Nanobody variants against an archaeal ArsR family regulator

The target was an ArsR family transcriptional regulator from Archaea, possibly a single domain of it.

Target sequence: MSIEIDDDIIRKISELFLHSDAIKLLIALYGKEMALVSVAEEIAGKYAISILVKLKLARLYKVNRTIVIALTDKGRNISRAVWEIYSMWKGVKHATQAT

Starting nanobody, numbered sequentially along the chain like the target: QVQLQESGGGLVQAGGSLTLSCAVSGLTSTILGMGWFRQAPGKEREFVAAIGRYVDVTYYTDSVKGRFTISRDNAKNTVFLQMNSLKPEDTAVYYCAAIDKLDPDRVTDESAYDYWGQGTQVTVSS

Predicted complex (target, then binder):
């Protein structure tokens, strides 16, 4: 068998989905080049930012005197996937409510 | 224009504890992460631990997890490394380093760190 499920990757997925604030931040950052850390903090709190950095989904750096957050390549791909999951549930919720 | 000064090194018996400090001065507003590296005799310098300056993200090399704790006091521009349950294998010169980006793909890579201290010797006797 040449294809196996990597338990370390599963643990990272589980860690991400345990934190609804981190999921909210990923969705909010989807499609953005960067955002102010102060805005990200207002949206999801400082702990969500630390989760995304810990999981290698985001990085922080300065632009002039301002701290910004940007998704890594992996963060952009995962944010798109999370946004798609969110959209599927939202659509299922709307269909249920309409009935 | 960032200066780093380590302190707190010394001789300790195996199982003992030490706290290293790193005072940061100069243009500290450019720093988003701080780290500790160590170099044992005859070995290459290796990553030990790092902490984000703005957010509480910490990183540890596997051999020190559960024994070492990195922390910071931003008001004093100081980073600490609490070392517990010390082993002879922890004997090394410990260097404080600073990085102007908190990039998780680069935080363990010594080449990503722009500023370095002079080092402080830690010797753990058996």
């Amino acid at each position: 068998m040449s294809i196996e499920i990597d338990d370390d990757i599963i643990r990272k997925i589980s860690e991400l989905f345990l934190h609804s604030d981190a999921i909210k931040l990923l969705i909010a950052l989807y499609g953005k080049e960067m955002a102010l850390v102060s805005v990200a903090e207002e949206i999801a709190g400082k702990y969500a930012i630390s989760i995304l950095v810990k999981l290698k989904l985001a990085r922080l750096y300065k632009v002039n005197r301002t701290i910004v957050i940007a998704l890594t390549d992996k963060g952009r791909n995962i944010s798109r996937a999370v946004w798609e999951i969110y959209s599927m549930w939202k659509g299922v919720k709307h269909a249920t409510q309409a009935t | 224009q960032v200066q780093l000064q380590e302190s707190g090194g010394g001789l300790v018996q195996a199982g003992g504890s030490l706290t290293l400090s790193c005072a940061v001065s100069g243009l500290t507003s450019t720093i988003l992460g701080m780290g500790w590296f160590r170099q044992a005799p005859g070995k290459e310098r290796e990553f030990v631990a790092a902490i984000g300056r703005y957010v509480d993200v910490t990183y540890y090399t596997d051999s020190v997890k559960g024994r070492f704790t990195i922390s910071r006091d931003n008001a004093k521009n100081t980073v600490f490394l609490q070392m517990n349950s010390l082993k002879p294998e922890d004997t090394a010169v410990y260097y404080c380093a600073a990085i102007d980006k908190l990039d998780p793909d680069r935080v363990t890579d010594e080449s990503a760190y722009d500023y370095w201290g002079q080092g402080t010797q830690v010797t753990v006797s058996s």

All structures described here, and every gain, loss or lack of change in affinity, were computed rather than measured.

1. P104A, in CDR3, was predicted to be harmful relative to the starting design, the first reference. The proline had rested against target K56 and R59, and with alanine the nanobody could not be placed reliably. Proline restricts the backbone as well as supplying a nonpolar ring, and either property may have mattered in this background.

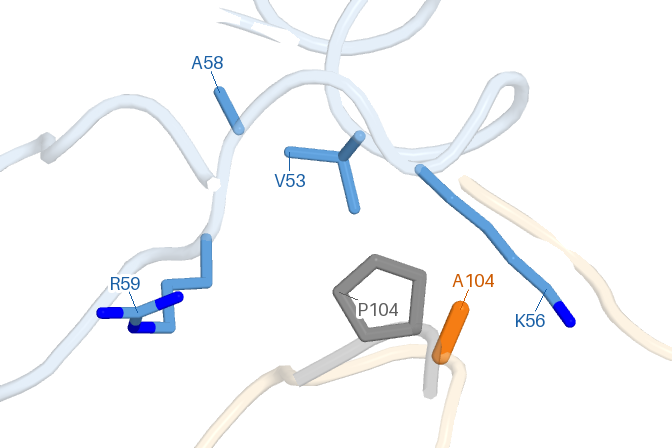
P104A near target V53, K56, A58 and R59, with the old side chain gray, the new one orange and target residues blue. Only one of the repeated predictions is pictured each time, with dashes for its possible hydrogen bonds; only those that persist from model to model count as bonds in the text.

2. With P104Y, predicted affinity was lower. A large aromatic side chain replaced the compact ring beside target K56 and R59, and the binding mode became uncertain. Since alanine had also fared poorly, added bulk alone seemed an incomplete explanation, and the proline stayed.

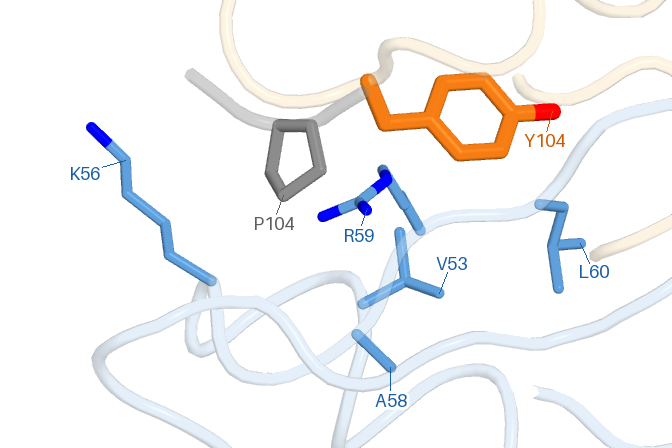
P104Y laid onto the reference pose, with target V53, K56, A58, R59 and L60.

3. The pair V57Y/D105W was predicted to be damaging. V57 in CDR2 had lain against S50, V53 and K54 of a target helix, while D105 in CDR3 only grazed target K56. No dependable complex emerged. Crowding by either aromatic ring, or loss of an acid near a lysine, could have been responsible.

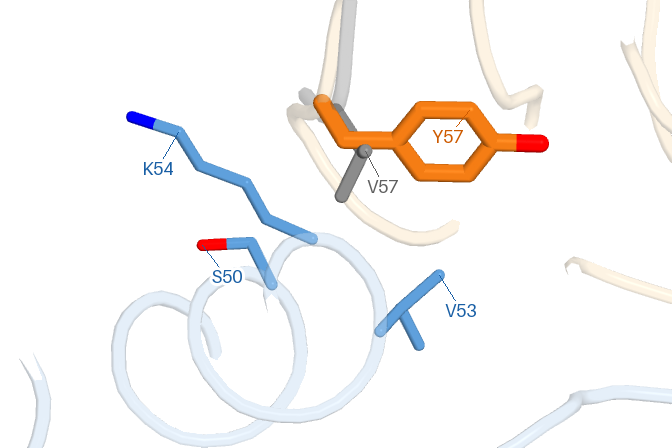
V57Y superimposed on the reference pose, beside target S50, V53 and K54.

4. Y59H lowered the predicted affinity. This CDR2 tyrosine made only marginal contact with target V53, yet the histidine variant had no well-defined placement. So little contact did not explain the result, although a smaller, more polar ring might have supported the neighboring loops less well.

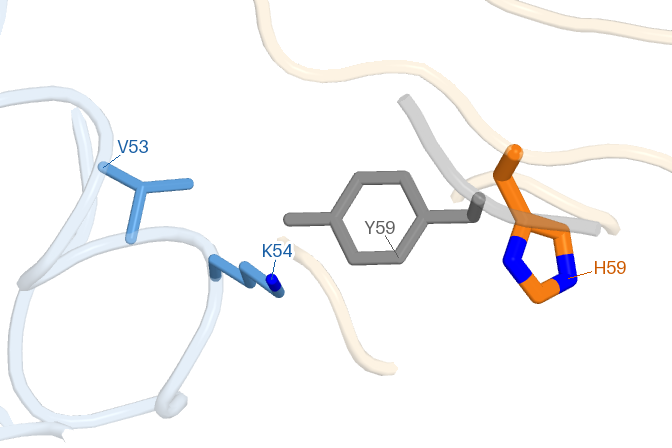
Y59H with target V53 and K54.

5. For V55Y/K101M, predicted affinity was much higher, and this variant became the reference. In CDR2, V55 had touched target K46, I49, S50 and L60. The tyrosine kept the contacts with K46, I49 and L60 and added a hydrogen bond to target E41, pairing a nonpolar ring with a polar tip. In CDR3, M101 lay against target Y61 as the lysine had, but brought no positive charge to a surface already rich in it. Nearby, binder D56 gained a backbone hydrogen bond to target S50, and binder T30 met target K62. Binder S29 lost its hydrogen bond to K62, and binder L32 drew away from target Y61 and K62. The gain could not be divided between the two changes.

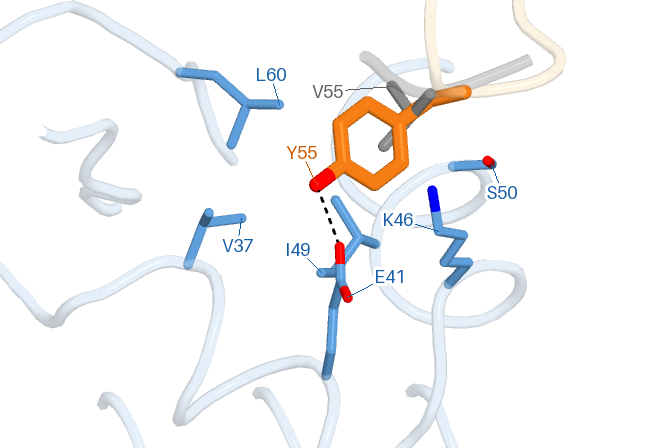
V55Y among target V37, E41, K46, I49, S50 and L60.

6. Y54F/P104A was predicted to be advantageous and was carried forward as the new reference. By this stage Y54 in CDR2 only brushed target K46, as did the phenylalanine, so its hydroxyl appeared dispensable. A104 kept the proline's contact with target K56. Elsewhere in CDR3, D100 came against target K62 and formed a hydrogen bond with it, backbone to backbone. P104A had been unfavorable alone in variant 1, so either its effect depended on the surrounding sequence or Y54F outweighed its cost.

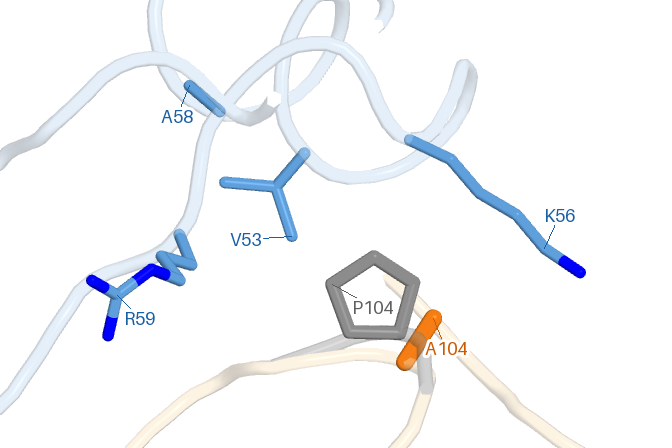
P104A beside target V53, K56, A58 and R59.

7. D114N was predicted to be harmless, with affinity about unchanged, and the reference was kept. Neither residue at this CDR3 position made lasting contact with the target, which probably explained why the charge mattered little. The backbone hydrogen bond from binder D100 to target K62 disappeared without evident cost.

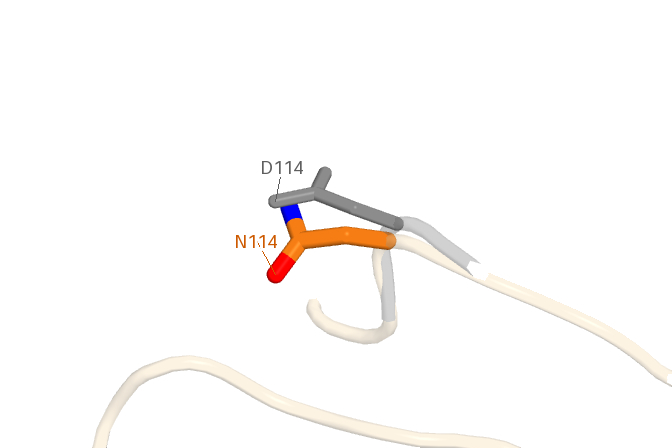
D114N, with no target residue near enough to be drawn.

8. Predicted affinity was far lower with S29T/D100I. In CDR1, position 29 merely exchanged a faint contact with target I67 for one with target K62. I100 only skimmed target Y61 and K62, giving up the aspartate's close contact and backbone hydrogen bond with K62. Binder T30 also left target R65, although binder F54 gained a backbone hydrogen bond to target K46. A branched hydrocarbon is a poor partner for a lysine's charge, making D100I the likelier cause, but it was not tested alone.

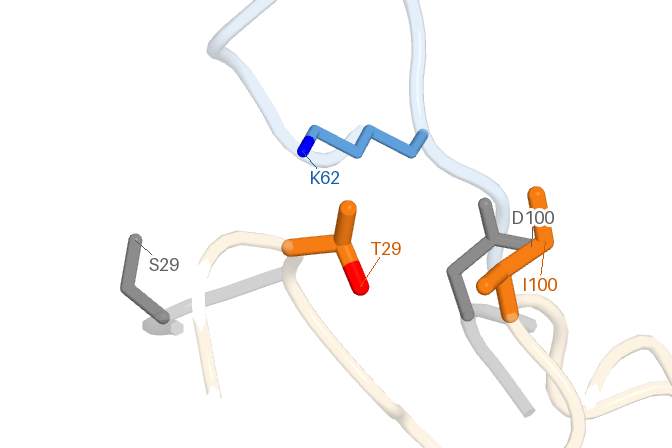
D100I and S29T with target K62.

9. F54Q/D103I was predicted to be very damaging. F54 had been in light contact with target K46, and D103 in CDR3 had lain against target R59. The variant gave no trustworthy pose from which to read new contacts. It removed both an aromatic ring and a negative charge next to an arginine, and either loss could have contributed.

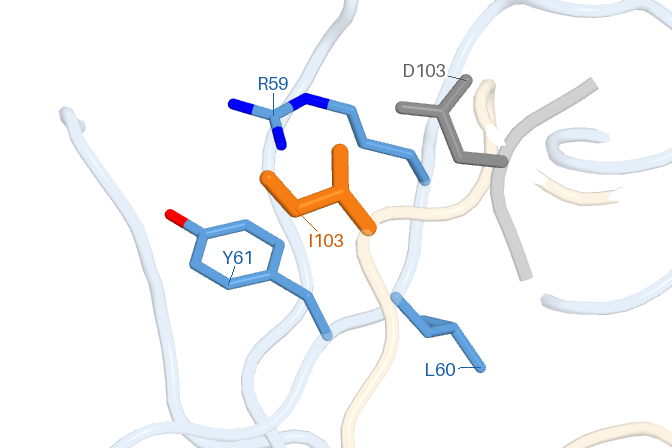
D103I laid onto the reference pose, near target R59, L60 and Y61.

10. Y55K/D100T sharply lowered the predicted affinity. The tyrosine had bonded to target E41 and covered target K46, I49 and L60, while the aspartate had engaged target K62. The variant's position on the target was unresolved. Lysine could in principle pair with E41, but it would also bring positive charge close to K46 and lack the ring's broad surface. Threonine, meanwhile, offered K62 no countercharge.

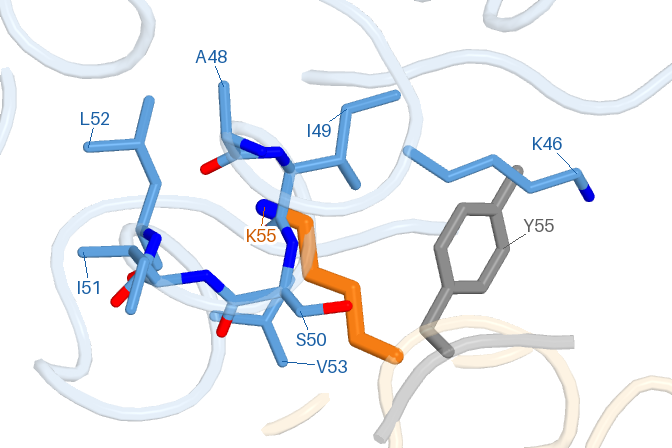
Y55K superimposed on the reference pose, with target residues including K46, I49, S50 and V53.

11. The combination Y55F/D56G was predicted to be strongly harmful, and it left the binding mode in doubt. Phenylalanine retained the ring but lacked the hydroxyl that had reached target E41. Binder D56 had bonded to target S50 through a backbone group, an interaction that glycine need not abolish but might weaken by loosening CDR2. The result was consistent with a role for the hydroxyl, without isolating it.

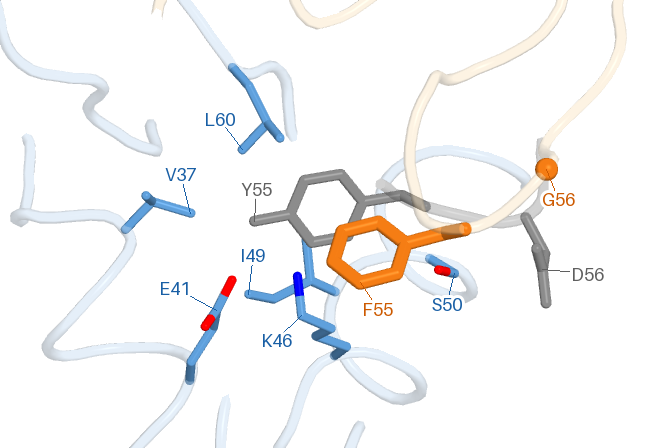
Y55F and D56G laid onto the reference pose, with target V37, E41, K46, I49, S50 and L60.

12. Y59F was predicted to be helpful and gave the next reference. Like the tyrosine, the phenylalanine was only just in touch with target V53, and the differences appeared in CDR3. There, L102 shifted its side-chain contact from target L60 to V53, and D105 formed a salt bridge with target K56. Binder D100 lost its backbone hydrogen bond to target K62, though the new reference showed a salt bridge between them. Together with Y59H, this suggested that a large, nonpolar ring suited position 59, perhaps by influencing how CDR3 settled.

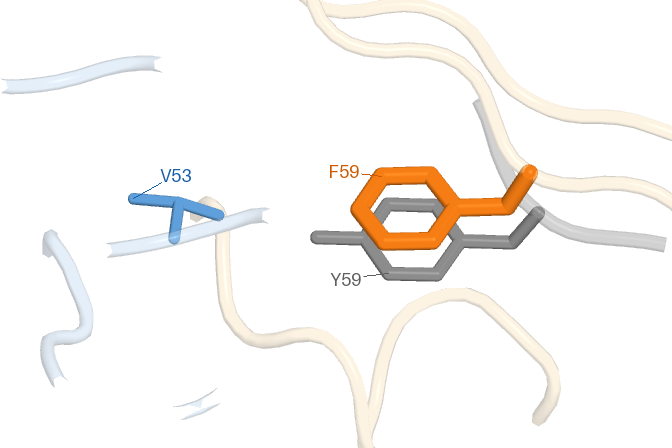
Y59F next to target V53.

13. With L32M/L102M, predicted affinity was much lower. L32 in CDR1 had rested on target L60 and I67. L102 had touched target V53 while its backbone bonded to that of target L60. No convincing complex was obtained with the methionines. They preserved hydrophobic character, so the branched shape and lower flexibility of leucine may have mattered at one or both sites.

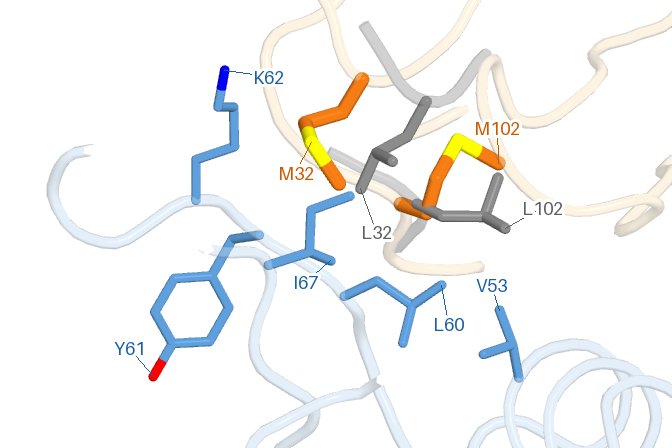
L32M and L102M with target V53, L60, Y61, K62 and I67.

14. D100N/L102V was predicted to be highly damaging. The neutral asparagine lost the salt bridge to target K62 and barely reached it or target Y61. V102 kept the backbone hydrogen bond to target L60, but its shorter side chain touched L60 instead of V53. Binder T30 lost target I67, and binder L32 moved from target L60 to Y61. New contacts from binder F54 to target I67 and binder Y55 to target V37 evidently did not compensate.

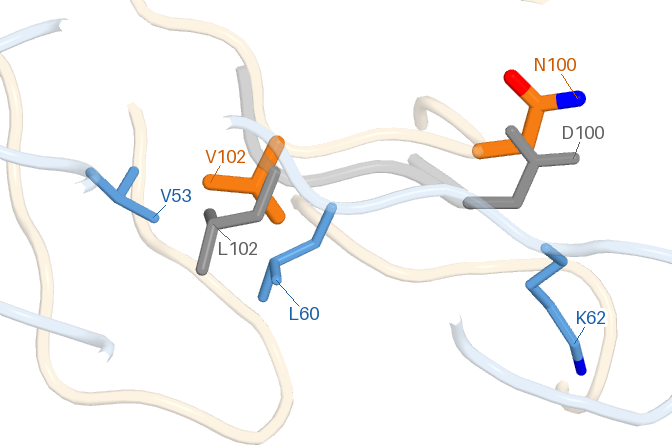
L102V and D100N with target V53, L60 and K62.

15. A large fall in predicted affinity followed F54E/Y55S. In the reference, F54 made a backbone hydrogen bond to target K46, and Y55 spanned target E41, K46, I49 and L60. The variant could not be positioned with any certainty. Serine has a hydroxyl but was probably too short to reach E41 or cover the nonpolar patch, and any attraction between the new glutamate and K46 was apparently insufficient.

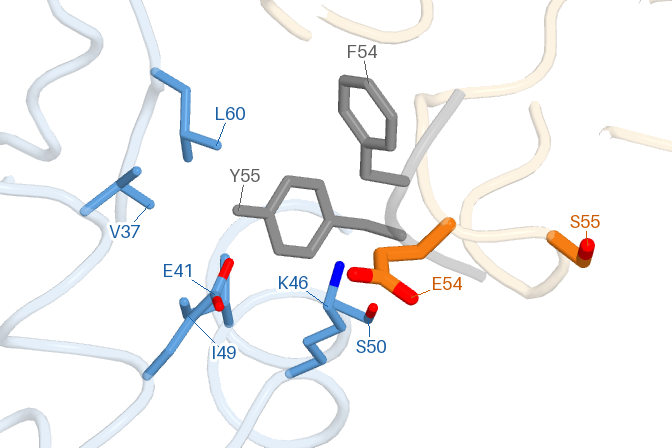
Y55S and F54E superimposed on the reference pose, with target V37, E41, K46, I49, S50 and L60.

16. For L32I/F59L, predicted affinity was far lower. I32 kept target I67 but traded target L60 for Y61 and K62, while L59 lost even the slight contact with target V53. Binder V57 moved from target K54 to S50, and binder L102 gained target L60. The salt bridge from binder D100 to target K62 disappeared, as did the contact from binder T30 to target I67. Both changes preserved hydrophobicity, which again pointed to shape as important.

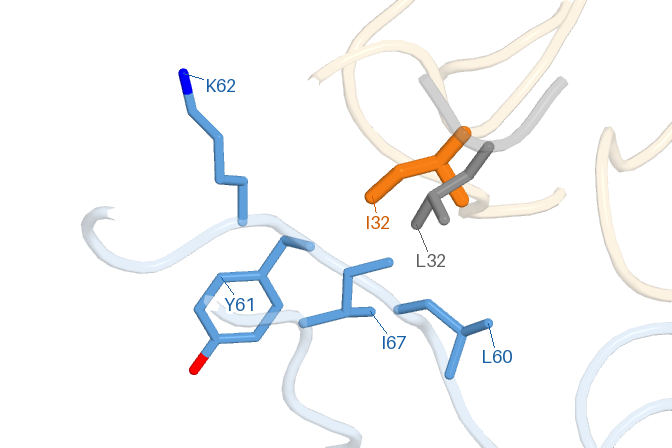
L32I beside target L60, Y61, K62 and I67.

17. Y55V/D100E was predicted to be harmful. The restored valine touched target K46, I49 and S50 but reached neither E41 nor L60, and binder D56 lost its backbone hydrogen bond to target S50. E100 preserved the salt bridge to target K62, though without the aspartate's close packing. Among smaller shifts, binder T30 left target I67 and binder L102 gained target L60. The retained charge may explain why this was milder than the other variants at position 100, although each carried a different second change.

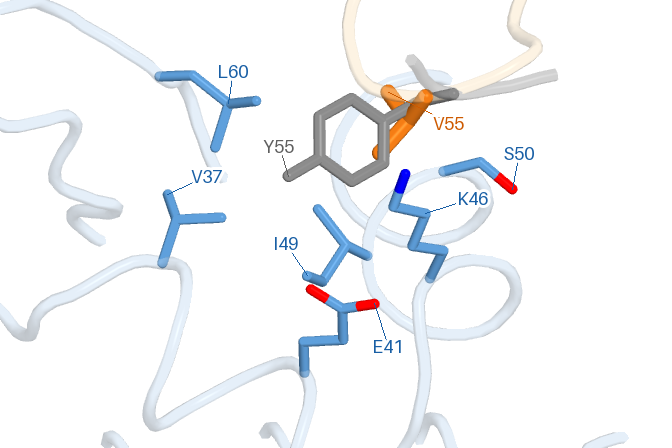
Y55V among target V37, E41, K46, I49, S50 and L60.

18. L102I greatly lowered the predicted affinity. The backbone hydrogen bond to target L60 survived, but the side chain, like valine before it, lay against L60 rather than V53. Binder L32 gained target Y61, whereas binder T30 lost target I67 and binder D100 lost both its packing and its salt bridge with target K62. Because this change was made alone, it indicated that moving a branch nearer the backbone could be enough to disturb contacts well beyond the altered residue.

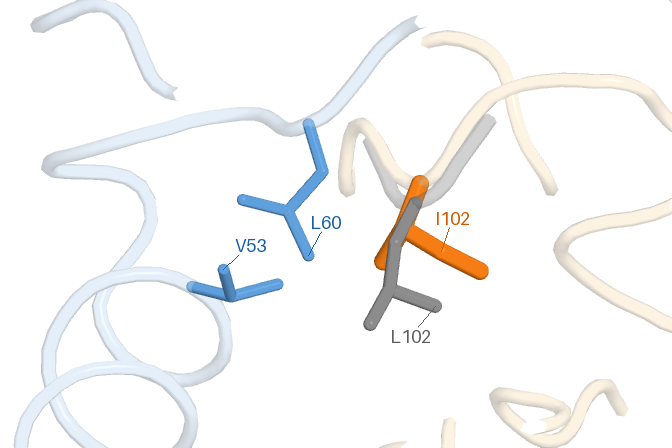
L102I with target V53 and L60.

The best design overall was variant 12, which carried Y54F/Y55F's starting positions as F54 and Y55, together with Y59F, K101M and P104A. Its interface was modelled with confidence, and its predicted affinity was much higher than that of the starting nanobody.

Final sequence: QVQLQESGGGLVQAGGSLTLSCAVSGLTSTILGMGWFRQAPGKEREFVAAIGRFYDVTFYTDSVKGRFTISRDNAKNTVFLQMNSLKPEDTAVYYCAAIDMLDADRVTDESAYDYWGQGTQVTVSS

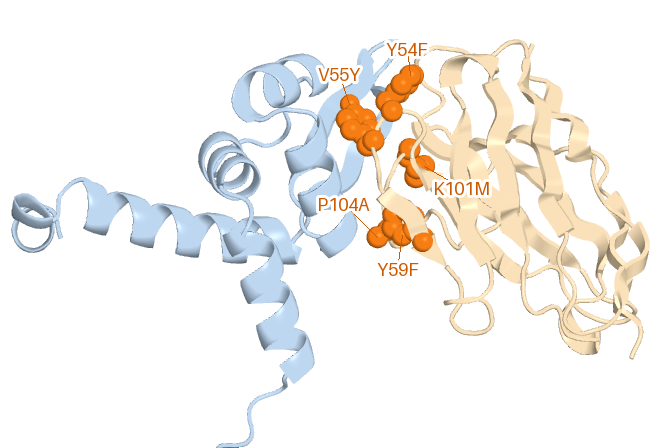
The whole final complex, with the target pale blue, the binder pale orange and side chains that differ from the start as orange spheres.

The predictions favored closely fitted nonpolar side chains bordered by acids facing the target's basic residues. In CDR2, they favored tyrosine at 55, covering target K46, I49 and L60 and bonding to E41, flanked by F54 and D56 with their backbone hydrogen bonds to target K46 and S50. Phenylalanine was preferred at 59 despite little direct contact. In CDR1, L32 met target L60 and I67, and T30 met target K62, R65 and I67. In CDR3, leucine at 102 touched target V53 while pairing with the backbone of L60, and M101 lay against target Y61. Aspartates at binder positions 100, 103 and 105 faced target K62, R59 and K56, respectively.

The predictions disfavored replacing Y55, neutralizing the interface acids, introducing large aromatics at 57, 104 or 105, and exchanging L32 or L102 for even similar hydrophobic residues. Most of these preferences rested on paired changes, and the clearest evidence from single changes supported phenylalanine at 59 and leucine at 102.